# Designing a minibinder against YybR

The target is the bacterial putative HTH-type transcriptional regulator YybR.

Target sequence: MPTHQASIKKSGEKLVDKIKRGDVLEKECPSREILRNVTSKWGVLTLLALYGGDSARFSVLRRRVSGISEKMLSQTLQALEADGFIKRTAYQVTPLHVEYSLTIMGEEVAARILELAGWIEVNVPDILEHRQAYQAQNETV

Starting binder sequence: PPRPDPNSPAGRRRRRARRRAIDALIRYIARLDDDDDDFGSMWAALGAFRSVLTNGSTEDLERFADAFLRAIS

The two are predicted to dock like this:
Amino acid sequence: MPTHQASIKKSGEKLVDKIKRGDVLEKECPSREILRNVTSKWGVLTLLALYGGDSARFSVLRRRVSGISEKMLSQTLQALEADGFIKRTAYQVTPLHVEYSLTIMGEEVAARILELAGWIEVNVPDILEHRQAYQAQNETV
Amino acid sequence: PPRPDPNSPAGRRRRRARRRAIDALIRYIARLDDDDDDFGSMWAALGAFRSVLTNGSTEDLERFADAFLRAIS
């Protein structure tokens, strides 16, 4: 196993300081895994199913996220919980009752995902105009 | 129109419409394949939802939900 995780214990160091030292191409970038978890198809759909303050049991979430397997939903919830985007609440009743909800950070990341998508939709006309001009320029060669 | 008090009957109706729109969006995206064209379709649908959520009426949310449900027919 690589020792890269042991060096993360000193993670108070800023990325800019690592870049100044010449450590620009780290293969175990934490941001990459976090981004994958929140932008994957199932990650996005799980965040959306809980968006807006809803909570839900596992079976409810599986029904809401149409087509997700039990294994995939479990893996997605575990990853999002580990990153602090989802809170798992276990009620002390018999039988055990467990519900999932977004944390404050989870609501924030979901909103930013939607904002990125929305920004693209607002700028489609300008982006297409630039693309068409670029293509026309390349066709005259 | 103005956003209603969240706890009023109109505010509760808007929350239900938002839930419906999210569910329709989820069903649409869940049926997409993992190819490059459907990757773009997912993000475009998210963008359309963001616009309706921010700028749309409760009726616009209902129309959004209906449109995506028809797309998966």

All structures and effects on binding here are computed estimates, untested by experiment.

## Candidate 1

Problem: Are the binder mutations L25→V, M42→L and L46→N harmful or helpful to the starting sequence, our first working design?

Solution: Very harmful, the prediction says. The complex cannot be modeled reliably. In the working binder, helix 1's L25 grazes target L48, while in helix 2, M42 rests against target K41 and L46 against target V44 and L114. Polar asparagine probably suits that greasy patch poorly, though the three effects cannot be separated.

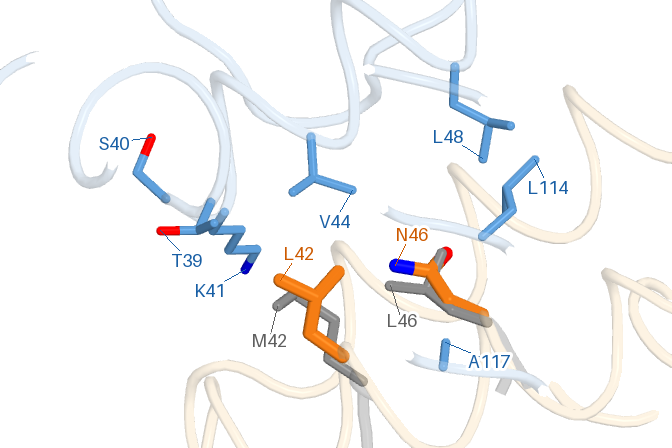
L46→N and M42→L near target K41, V44 and L114, with old side chains gray, new ones orange and target residues blue. Each close-up shows one of several predicted models, with close polar atoms joined by dashes; some don't hold up in repeat predictions, and the text doesn't count them.

## Candidate 2

Problem: Evaluate A44→S and R50→N in helix 2: better binder, worse binder, or equivalent?

Solution: Better binder, as predicted, and this becomes the working design. Where alanine only brushes target E121, serine hydrogen-bonds to it. Binder N50 keeps arginine's contacts with target L114 and G118 but loses E115. A hydroxyl partner for the glutamate may explain the gain, although neither mutation is tried alone.

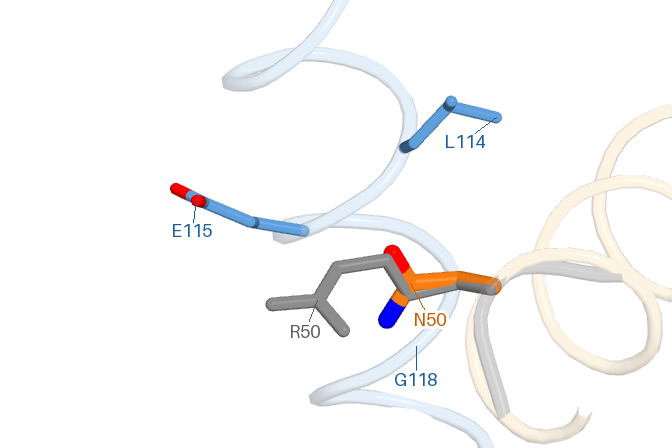
R50→N beside target L114, E115 and G118.

## Candidate 3

Problem: Rate D33→G in the loop, with F39→E and F49→L in helix 2: helps, hurts, or neutral?

Solution: Helps, by prediction, and all three carry forward. Binder F49 lies against target L114, whereas leucine reaches both L114 and L48, perhaps fitting between them better than a rigid ring. Binder positions 33 and 39 make no lasting target contact either way, but could contribute indirectly.

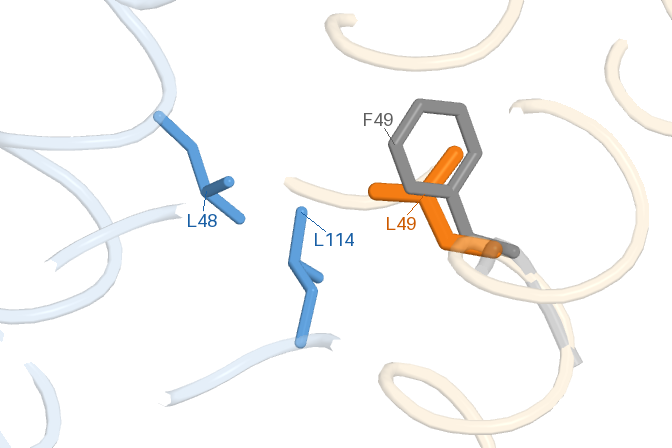
F49→L with target L48 and L114.

## Candidate 4

Problem: Are D23→M and A30→S in helix 1 harmful or helpful?

Solution: Neither, the modeling suggests, so the working design stands. Binder D23 skims target R64, while methionine settles against R64 and A49. Binder S30 keeps alanine's backbone hydrogen bond to target K41 and adds a bond to the backbone of target S66. These new contacts bring no evident gain.

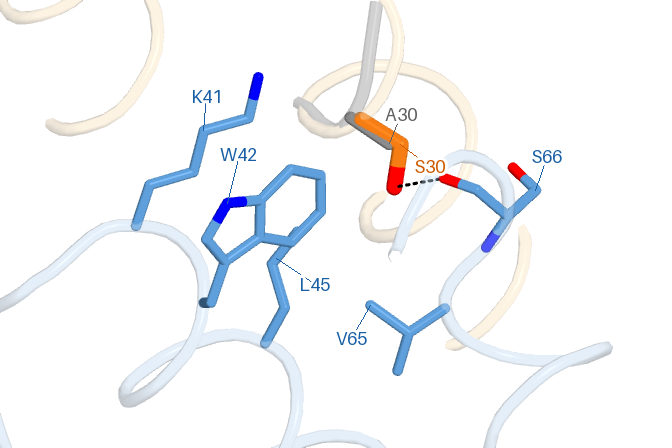
A30→S near target K41, V65 and S66.

## Candidate 5

Problem: Evaluate I26→V, I29→Q and A30→S in helix 1: better binder, worse binder, or equivalent?

Solution: Equivalent in predicted binding, and not adopted. Binder V26 retains target L45 and L48, trading A49 for V65. Binder Q29 still meets target L45 and adds a backbone hydrogen bond to K41. Binder S30 loses its own K41 bond but bonds to target S66 and G67. Together, these changes seem tolerated along this mostly hydrophobic surface.

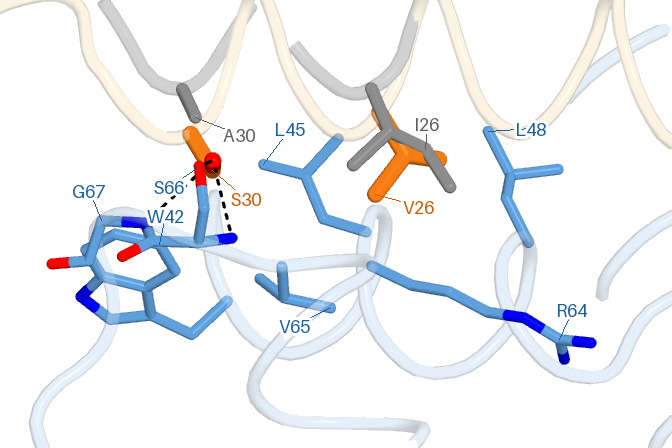
A30→S and I26→V near target L45, L48, V65 and S66.

## Candidate 6

Problem: Rate M42→Y and G47→I in helix 2: helps, hurts, or neutral?

Solution: Hurts badly in the prediction, which yields no trustworthy binding arrangement. In the working binder, M42 lies against target K41 and G47 sits just off target A117, G118 and E121. Glycine may let the helices approach closely, leaving no room for isoleucine, but the tyrosine could also be responsible.

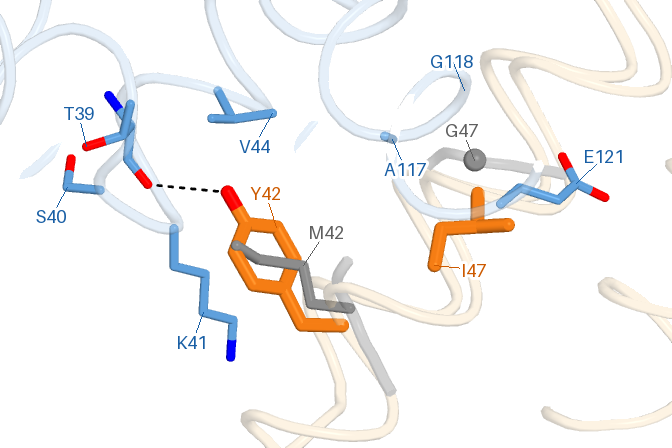
M42→Y and G47→I near target K41, A117, G118 and E121.

## Candidate 7

Problem: Are I22→Y and A30→E in helix 1 harmful or helpful?

Solution: Strongly harmful, the model indicates. Binder Y22 keeps isoleucine's contact with target L48 and adds Y51. Binder E30 keeps the backbone bond to target K41, reaches V65, and hydrogen-bonds to S66 and G67. These contacts do not explain the decline, though confining a charge against the target loop may be costly.

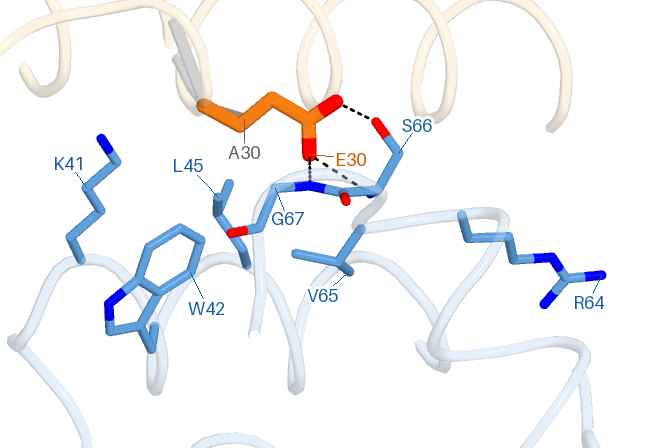
A30→E near target K41, V65, S66 and G67.

## Candidate 8

Problem: Evaluate R18→H and R27→L in helix 1, with L46→I in helix 2: better binder, worse binder, or equivalent?

Solution: Equivalent, as modeled, so nothing is kept. Binder positions 18 and 27 stay at the fringe, near target Y51 and S66 respectively. Binder I46 holds target V44 and exchanges L114 for L48 and A117, apparently preserving the hydrophobic fit. Elsewhere, binder D34 gains a salt bridge to target K41 while binder A30 loses its bond there.

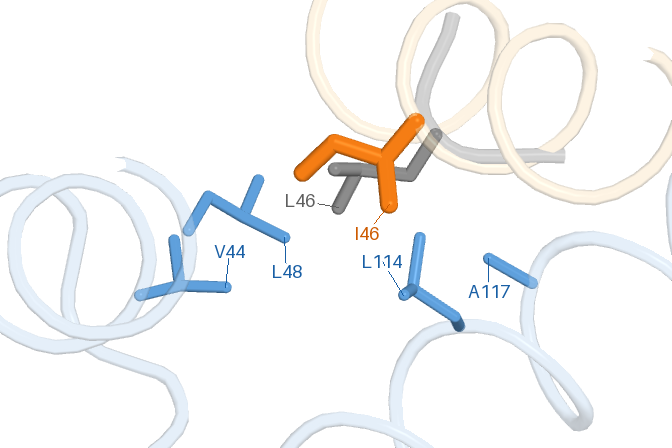
L46→I among target V44, L48, L114 and A117.

## Candidate 9

Problem: Rate R19→L and A30→H in helix 1: helps, hurts, or neutral?

Solution: Hurts greatly, by prediction. Leucine cannot maintain binder R19's salt bridge to target D54, although binder R15 forms one instead. Binder H30 lies against target S66 and G67, and binder positions 30 and 32 both lose their backbone bonds to target K41. Histidine's bulk may displace this end of the helix, but either mutation could drive the loss.

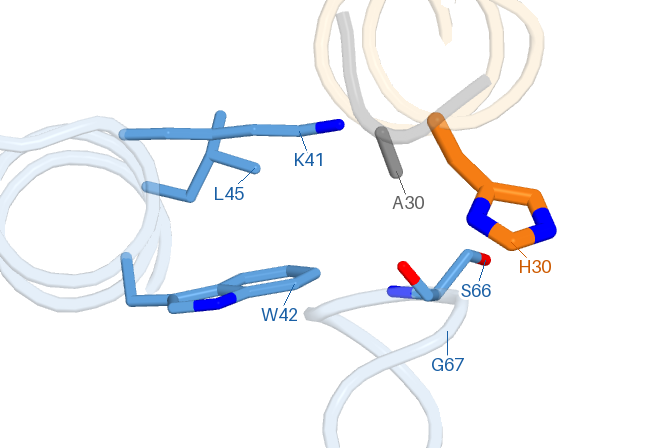
A30→H near target K41, S66 and G67.

## Candidate 10

Problem: Are D23→E and L25→K in helix 1 harmful or helpful?

Solution: Severely harmful, it is predicted, with no dependable placement on the target. In the working binder, D23 only grazes target R64 and L25 has no persistent target contact. Lost contacts explain little here; lysine might instead disturb the binder's own hydrophobic packing.

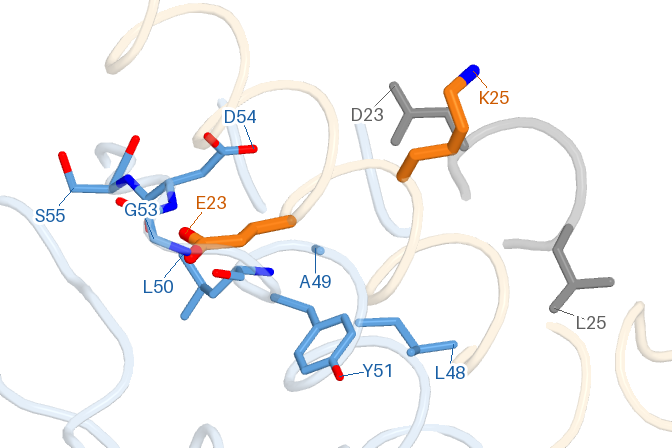
L25→K and D23→E overlaid on the working design's pose, near target L48, A49 and D54.

## Candidate 11

Problem: Evaluate R18→M, R19→H and R27→Y in helix 1: better binder, worse binder, or equivalent?

Solution: Worse binder, according to the model. Binder H19 offers target D54 a hydrogen bond in place of arginine's salt bridge. Binder M18 loses a faint contact with target Y51 and G52, binder Y27 leans on target S66, and binder L49 leaves target L114. Weaker charge pairing is a plausible cause, though it is not isolated.

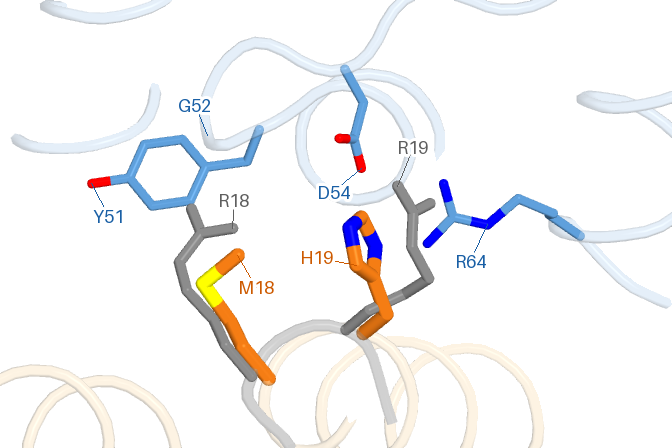
R19→H and R18→M near target Y51, G52, D54 and R64.

## Candidate 12

Problem: Rate D35→S in the loop, with D37→E and S51→R in helix 2: helps, hurts, or neutral?

Solution: Helps, the prediction says, making this the working design. Binder positions 35 and 37 remain clear of the target, while R51 comes lightly against target E121, which serine does not reach. Binder R19 also gains contact with target R64, and binder A30 with target W42. Positive charge near the glutamate may help, but the credit belongs to the set.

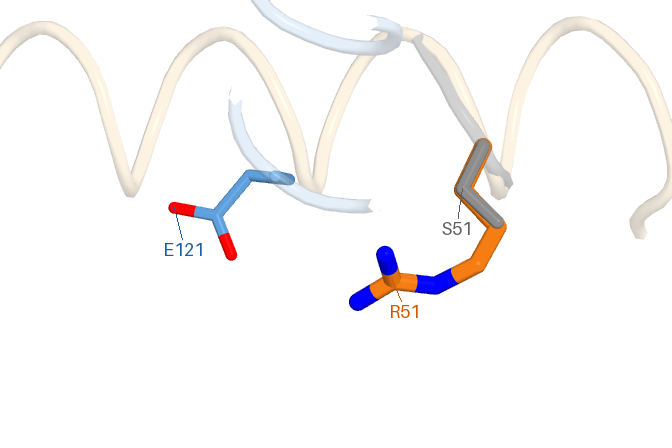
S51→R beside target E121.

## Candidate 13

Problem: Are D5→P in the opening loop and F68→M in helix 3 harmful or helpful?

Solution: Neither, as computed, and both are set aside. Neither position engages the target before or after, which probably explains the tolerance. Binder A30 loses contact with target W42 at no apparent cost.

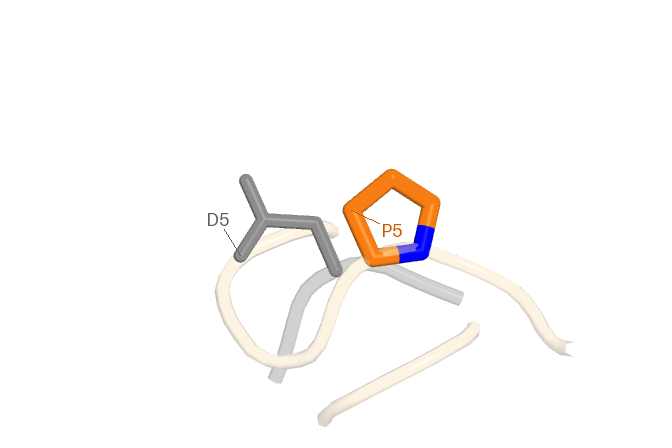
D5→P, with no target residue close enough to draw.

## Candidate 14

Problem: Evaluate A30→L in helix 1, L32→F in the loop and L46→F in helix 2: better binder, worse binder, or equivalent?

Solution: Worse binder, by prediction. Binder L30 adds target L45 and V65, and binder F46 adds target L45 and L48. However, binder positions 30 and 32 lose their backbone bonds to target K41, binder M42 parts from that lysine, and binder W43 leaves target A117. The larger side chains may wedge the surfaces apart.

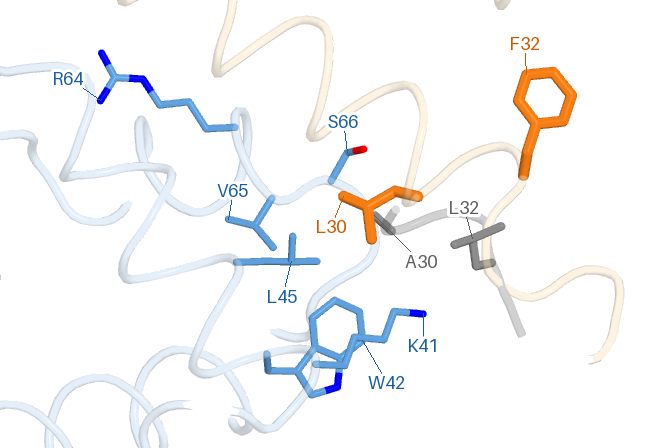
A30→L and L32→F near target K41, W42, L45 and V65.

## Candidate 15

Problem: Rate D5→P in the opening loop and R31→S in helix 1: helps, hurts, or neutral?

Solution: Neutral in the modeling, so the working design stays. Neither position has a stable target contact in either form, suggesting that their charges matter little. Binder A30's contact with target W42 again proves dispensable.

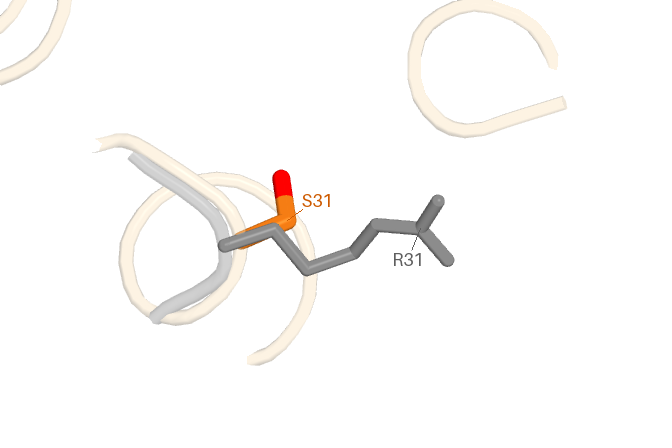
R31→S, with no target residue close enough to draw.

## Candidate 16

Problem: Are L25→A in helix 1, with E59→P and D60→E in helix 3, harmful or helpful?

Solution: Neither is predicted, and none is retained. All three positions remain off the interface. Binder A48 gains a backbone hydrogen bond to target E121, while binder A30 leaves target W42. Since alanine is tolerated at binder position 25, losing leucine alone seems insufficient to explain candidates 1 and 10.

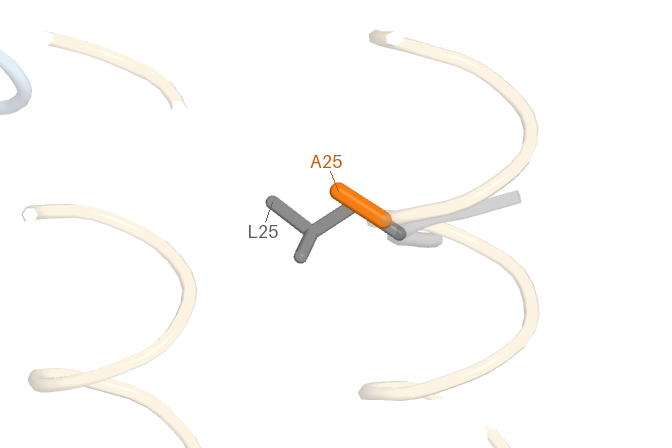
L25→A, with no target residue close enough to draw.

## Candidate 17

Problem: Evaluate I26→L and I29→Q in helix 1, with G47→W in helix 2: better binder, worse binder, or equivalent?

Solution: Much worse binder, as predicted, with no credible complex. In the working binder, I26 nestles against target L45, L48 and A49, and I29 against target L45. Glutamine is tolerated in candidate 5 and leucine is a conservative replacement, so suspicion falls mainly on tryptophan crowding target A117 and G118.

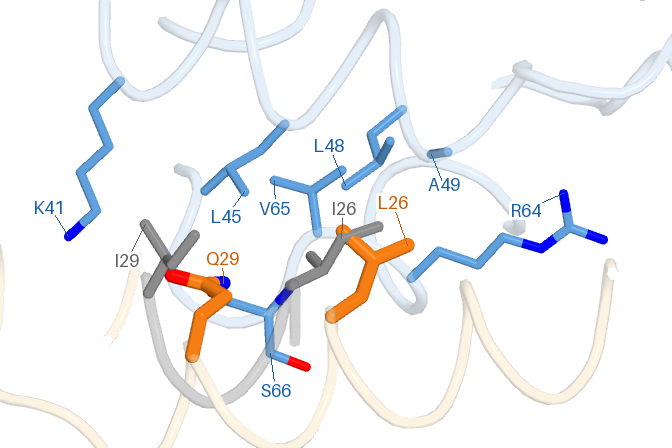
I26→L and I29→Q near target K41, L45, L48 and A49.

## Candidate 18

Problem: Rate R15→K in helix 1, with T58→V and F68→M in helix 3: helps, hurts, or neutral?

Solution: Neutral, the model suggests, leaving the working design unchanged. Binder K15 keeps the positive charge and gains a glancing contact with target D54, apparently too slight to matter. The helix 3 positions stay away from the target.

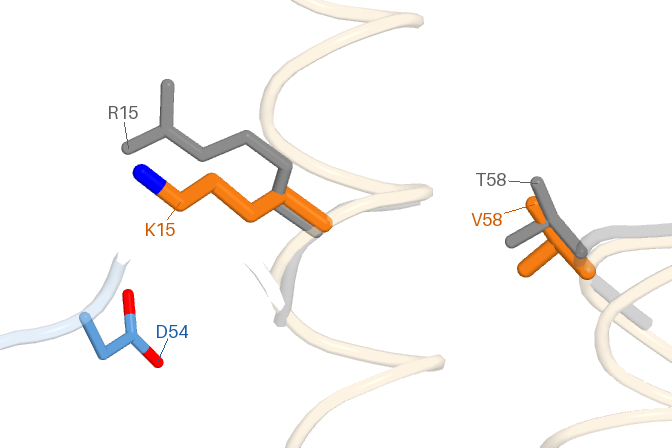
R15→K and T58→V, shown with target D54.

## Candidate 19

Problem: Are I26→N in helix 1 and G47→Y in helix 2 harmful or helpful?

Solution: Very harmful, by prediction, and the binder cannot be placed with confidence. Asparagine would put a polar amide where isoleucine meets hydrophobic target L45, L48 and A49. Tyrosine would add bulk where glycine skims target A117 and G118. Either could spoil the fit.

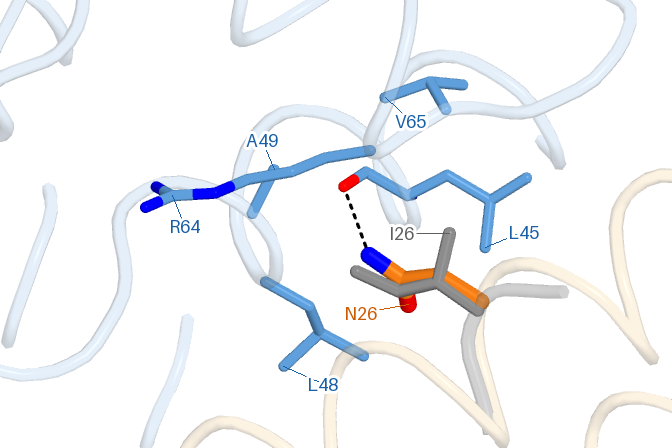
I26→N near target L45, L48 and A49.

## What the target wants

The best design is candidate 12, which combines D33→G, D35→S, D37→E, F39→E, A44→S, F49→L, R50→N and S51→R. It is predicted to bind far better than the start, with a confidently modeled interface.

Final binder sequence: PPRPDPNSPAGRRRRRARRRAIDALIRYIARLGDSDEDEGSMWSALGALNRVLTNGSTEDLERFADAFLRAIS

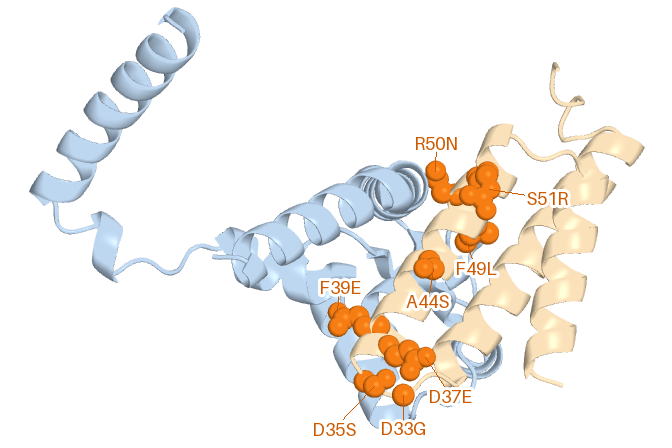
The final complex, with the target pale blue, the binder pale orange and the changed side chains as orange spheres.

The predictions favor a hydrophobic face built from two helices. Binder I22, I26 and I29 cover target L45, L48 and A49, while binder L46 and L49 cover target V44, L48 and L114. Binder W43 lies against target T39, I113 and A117, and binder M42 against target K41. Medium aliphatic side chains appear to suit binder positions 26, 46 and 49.

Around this core, the models favor binder R19 paired with target D54, backbone bonds from binder positions 30 and 32 to target K41, and binder S44 bonded to target E121. Binder N50, against target L114 and G118, and binder R51, near target E121, also belong to the improved combinations.

The predictions argue for keeping alanine or serine at binder position 30 and glycine at 47. They disfavor asparagine at binder positions 26 and 46, and replacing binder R19 or M42. Because every candidate combines mutations, these preferences are inferred from patterns, and extra contacts alone do not guarantee better predicted binding.